Interviewer: The site on this activator of Hsp90 ATPase homologue 1/2-like C-terminal domain-containing protein from Dyella mixes aromatic and aliphatic side chains with histidines and charged groups. How does a 93-residue minibinder cover the greasy parts while satisfying the polar ones?

The target sequence is: MTESLVPECFTEAVHIAAPVAAVWGALASSEHMGAWMGDPSMDVRVETTWQVGTHFVVRGVHHVPFENSGVLLAFEPMKRLAYSHLSSLSGLPEEPSSYTTLDFVMEADGHGTLLSLSACGFPTESIYRHLRFYWAGTLEVFKRYVESNA

The starting binder is: SLFAEIALKRYEEEFKEFIKEMKEYFNKLGLKKIKDKVLEKIKKANLKTPNDYPKIFDDLIKIVKEQAGGYEEEDIKKALTFLKDTQLVFSPG

Designer: It lays its first helix along a target helix, while its third and fourth helices and its tail meet neighbouring surfaces. All structures and binding effects here come from computation, not measurement. Each variant is compared with the incumbent, the best design so far.

Interviewer: What happens with E14D/P50E?

Designer: Predicted binding is greatly reduced. In the starting binder, E14 forms a salt bridge with target R129 and lies against F133, while P50 only grazes target M42 and H62. The variant has no reliable pose, so I cannot describe its contacts or separate the substitutions.

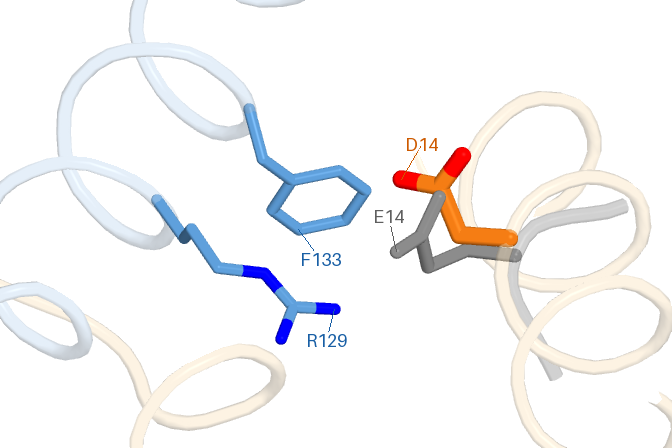
E14D beside target R129 and F133, with the old side chain gray, the new one orange and target residues blue. Dashes in these pictures mark polar contacts in a single prediction; only those that persist from model to model count as bonds in the text.

Interviewer: And T86N, in the fourth helix?

Designer: It leaves predicted binding essentially unchanged. T86 has no lasting contact, whereas asparagine hydrogen-bonds to target R129. Other contacts shift, including the loss of binder V89's backbone bond to target H130, so gains and losses may cancel. The starting design remains the incumbent.

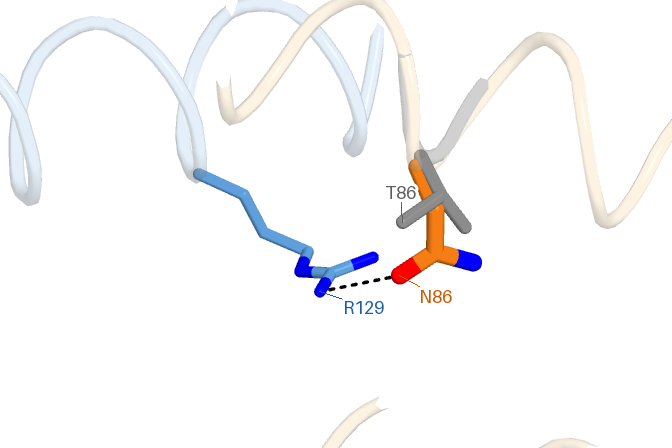
T86N with target R129.

Interviewer: What about F3V/I6V, in the first helix?

Designer: Predicted binding is reduced. Binder F3 spreads across target M37, G38, D39, M42, Y134 and V141; valine reaches only G38 and D39. At position 6, valine keeps target G137 and V141 but gives up E140 and R144. Smaller side chains probably leave this surface underfilled, though either substitution could be responsible.

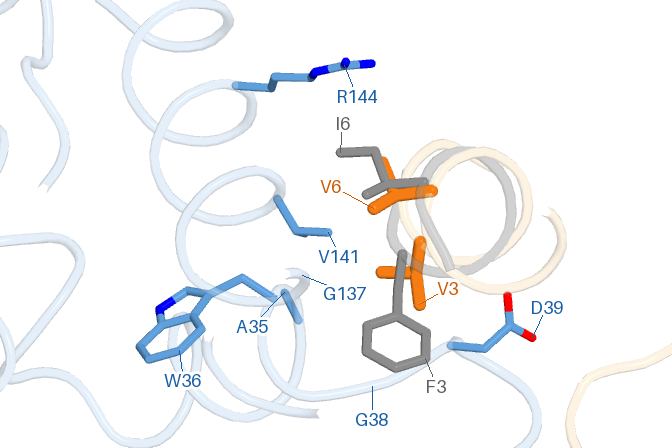
F3V/I6V with target G38, D39, G137, V141, R144 and neighbours.

Interviewer: How does R10V/K55A fare?

Designer: Here predicted binding is reduced as well. Binder R10 hydrogen-bonds to the backbone of target F133 and rests against F133, A136 and G137. Valine retains only the F133 packing, while alanine at 55 still touches target H63, as lysine did. That makes position 10 the likelier cause, but the pair cannot establish it.

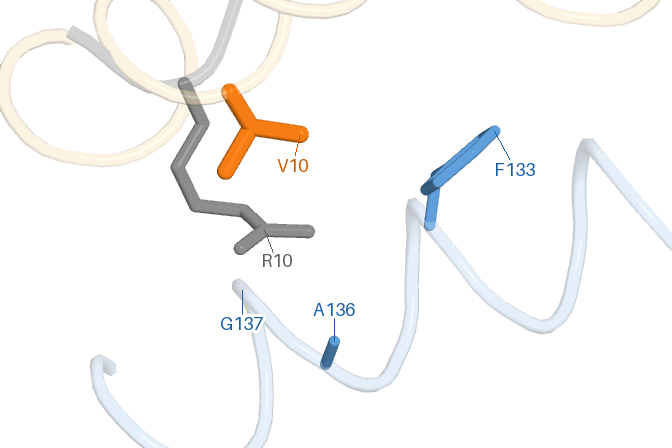
R10V with target F133, A136 and G137.

Interviewer: What does F3H do?

Designer: It sharply reduces predicted binding. Histidine gains hydrogen bonds to target T138 and the M37 backbone, yet loses phenylalanine's contacts with D39, M42 and Y134. Binder I6 also slips off target V141 and R144. I infer that this hollow favors a large nonpolar ring, and that hydrogen bonds do not repay the lost packing.

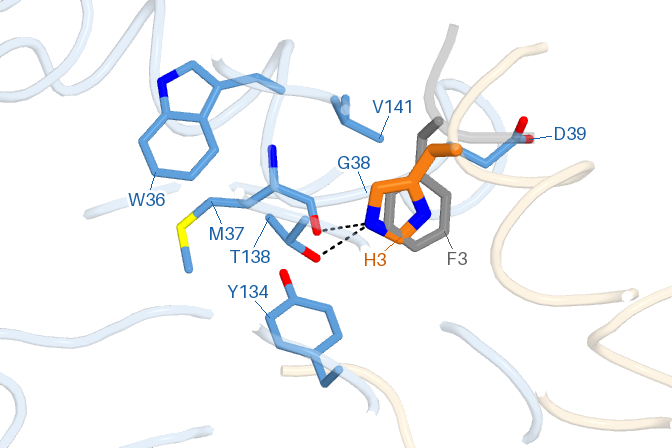
F3H among target M37, G38, D39, Y134, T138, V141 and W36.

Interviewer: And reversing a charge with R10E?

Designer: The result is a large reduction in predicted binding. Glutamate still touches target F133 but no longer reaches A136 or G137. Its carboxylate also cannot donate a hydrogen bond to a backbone carbonyl as arginine can, which plausibly explains part of the loss.

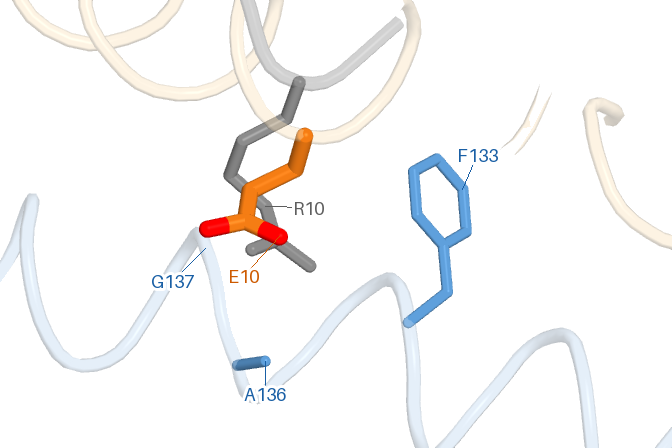
R10E with target F133, A136 and G137.

Interviewer: What comes of Y11K/P54K?

Designer: Predicted binding is strongly reduced. Binder Y11 had lain against target F133, and P54 against H62 and H63. With the lysines, no dependable pose emerges. Placing charges at these packed positions may be costly, but I cannot say which matters more.

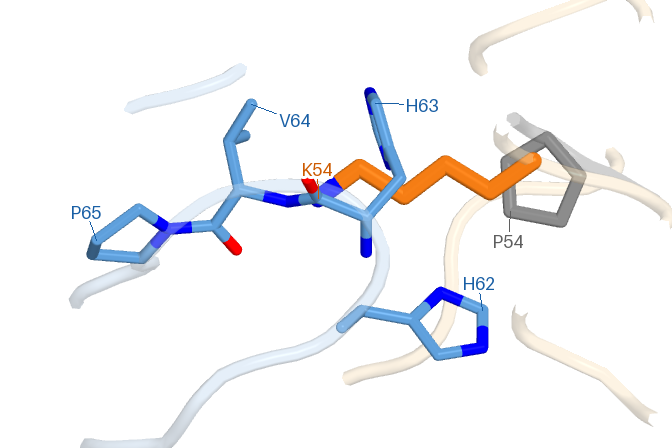
P54K, laid onto the earlier design's pose, with target H62, H63, V64 and P65.

Interviewer: How about R10I?

Designer: Predicted binding is again much reduced. Like valine and glutamate, isoleucine keeps target F133 packing but loses the backbone hydrogen bond, A136 and G137. Since nonpolar and acidic replacements share this pattern, arginine's reach and hydrogen-bond donors seem to be what counts. The starting design is still the incumbent.

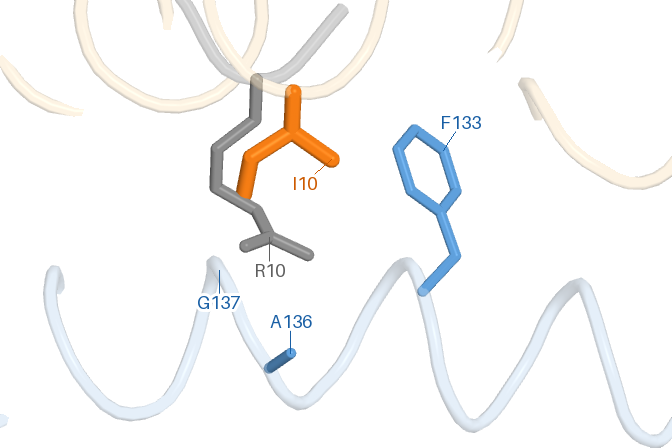
R10I with target F133, A136 and G137.

Interviewer: What is the effect of P50L, in the third helix?

Designer: Predicted binding is improved, and this variant becomes the incumbent. Where proline hardly reached target M42, leucine settles against it, a natural pairing of nonpolar side chains. Binder Y11 also gains a hydrogen bond to target H62, and N51 moves toward target H63. That N51 shift appears in several weaker variants too, so the leucine packing is the more plausible contributor.

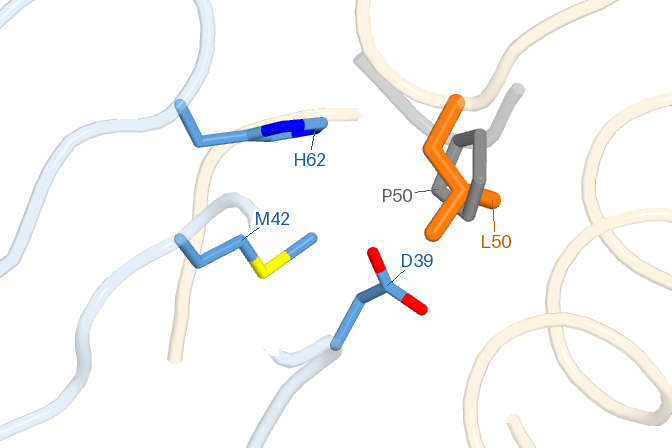
P50L with target D39, M42 and H62.

Interviewer: And E14D alone, on that background?

Designer: It reduces predicted binding by a wide margin. Aspartate keeps the charge and the contact with target F133, but the salt bridge to R129 disappears, presumably because the side chain is one carbon shorter. This substitution could therefore account for the E14D/P50E result, leaving P50E's own effect unknown.

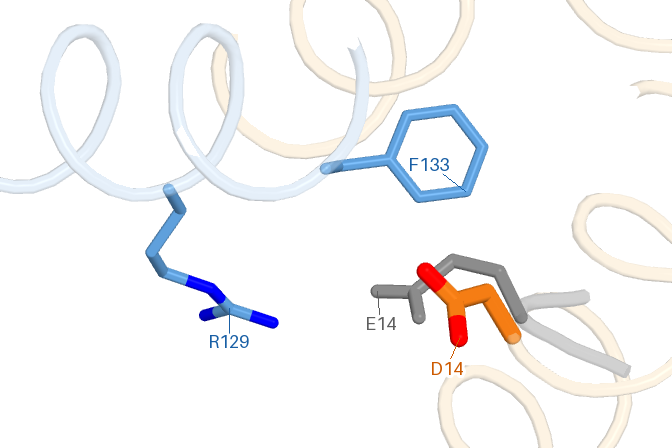
E14D with target R129 and F133.

Interviewer: What about Y11F?

Designer: Predicted binding is about the same. Removing the hydroxyl removes the hydrogen bond to target H62, while the ring stays against F133. The hydroxyl thus appears dispensable, and the incumbent keeps its tyrosine.

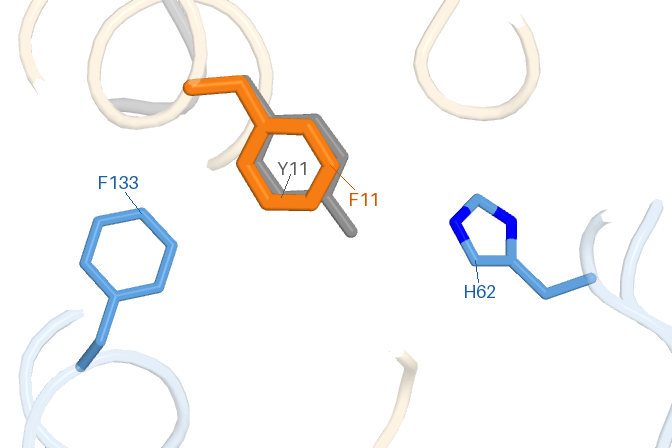
Y11F with target H62 and F133.

Interviewer: How does P54L compare?

Designer: There is no real change in predicted binding. Leucine covers target H62 and H63 just as proline does. Binder L50 loses its contact with target M42, and backbone bonds from binder F90 and P92 go too. The contacts do not explain why this costs so little, and they caution against crediting M42 alone for the P50L gain. Proline stays.

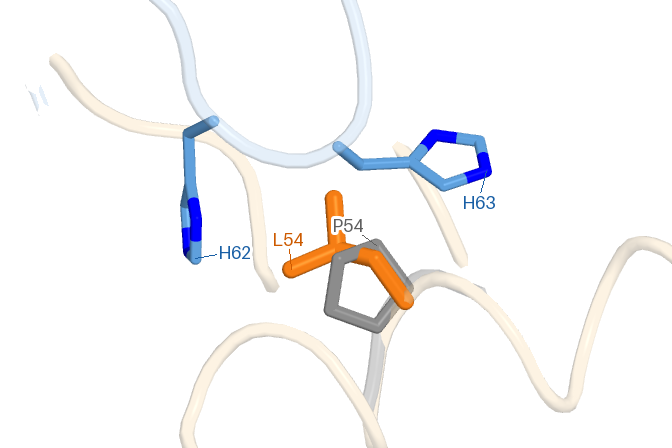
P54L with target H62 and H63.

Interviewer: What happens with K62E/P92A?

Designer: This pair improves predicted binding and is carried forward. Binder position 62 makes no persistent target contact as either lysine or glutamate. In the tail, alanine keeps proline's packing against target H62 and F66, but backbone bonds from positions 91 and 92 to target H130 are lost. Binder Y11 gains packing against target H62. A freer tail or the altered charge might help, but neither substitution is isolated.

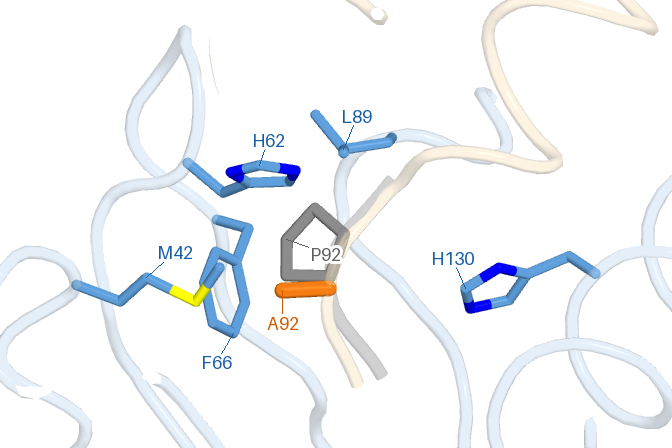
P92A with target M42, H62, F66, L89 and H130.

Interviewer: And then A92G?

Designer: Predicted binding is improved, giving a new incumbent. Glycine gives up alanine's packing against target H62 and F66, and its backbone hydrogen-bonds to N68. Binder G93 switches its own backbone bond from target N68 to H85. Glycine allows backbone angles that other residues resist, so it may let the tail fit these strand residues better.

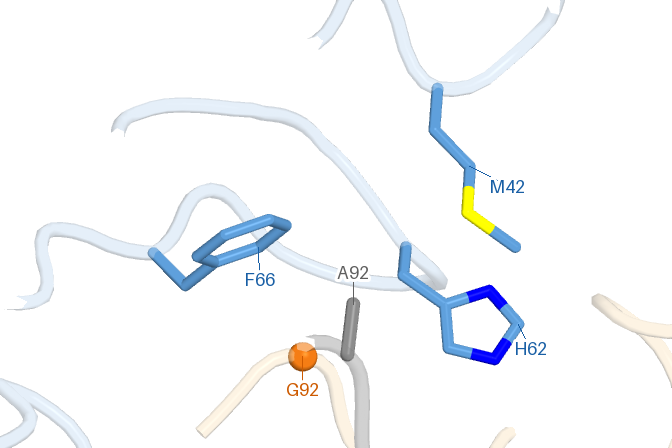
A92G with target M42, H62 and F66.

Interviewer: What does L88A do, in the fourth helix?

Designer: Predicted binding stays roughly unchanged. Alanine loses leucine's contacts with target L89 and S126 but keeps the backbone hydrogen bond to H130. The side chain apparently contributes little here. The incumbent retains leucine.

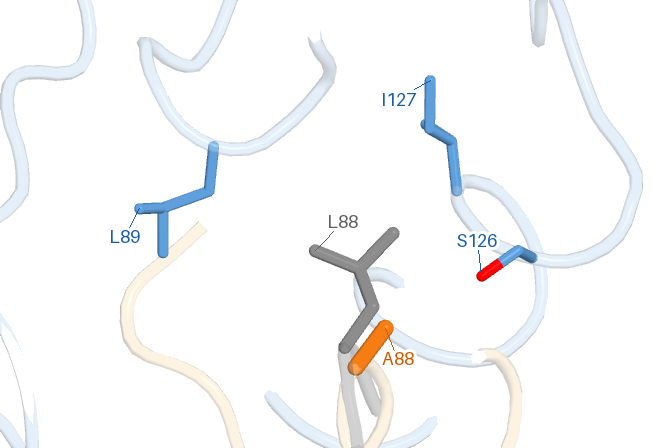
L88A with target L89, S126 and I127.

Interviewer: Which design comes out best overall?

Designer: The one carrying P50L/K62E/P92G. Its predicted binding is greatly improved over the start, and its interface is modelled with confidence.

Its sequence is: SLFAEIALKRYEEEFKEFIKEMKEYFNKLGLKKIKDKVLEKIKKANLKTLNDYPKIFDDLIEIVKEQAGGYEEEDIKKALTFLKDTQLVFSGG

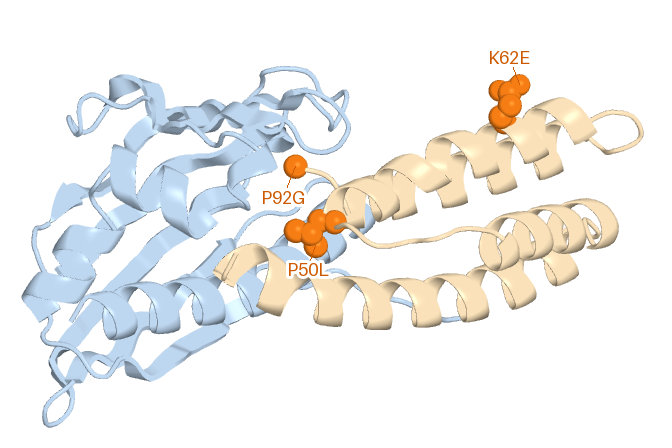
The final complex, with the target pale blue, the binder pale orange and side chains that differ from the start as orange spheres.

Interviewer: So what does this target want from a binder?

Designer: The predictions favor a first helix with a large nonpolar ring at position 3, against target M37, M42, Y134 and V141. They favor arginine at 10, reaching the target F133 backbone, and glutamate at 14, long enough to pair with target R129. Isoleucine at 6 is worth keeping, although its role is not isolated, and either tyrosine or phenylalanine serves at 11.

Elsewhere, they favor leucine at binder position 50, near target M42, and glycine at 92, with the tail's backbone bonding to target N68, H85 and H130. Position 54 accepts proline or leucine, 86 threonine or asparagine, and 88 leucine or alanine.

They argue against a polar ring at binder position 3, shrinking 3 and 6 together, shorter nonpolar or acidic residues at 10, aspartate at 14, and lysines at both 11 and 54. An added hydrogen bond is no guarantee of better predicted binding, especially when it comes at the expense of nonpolar packing.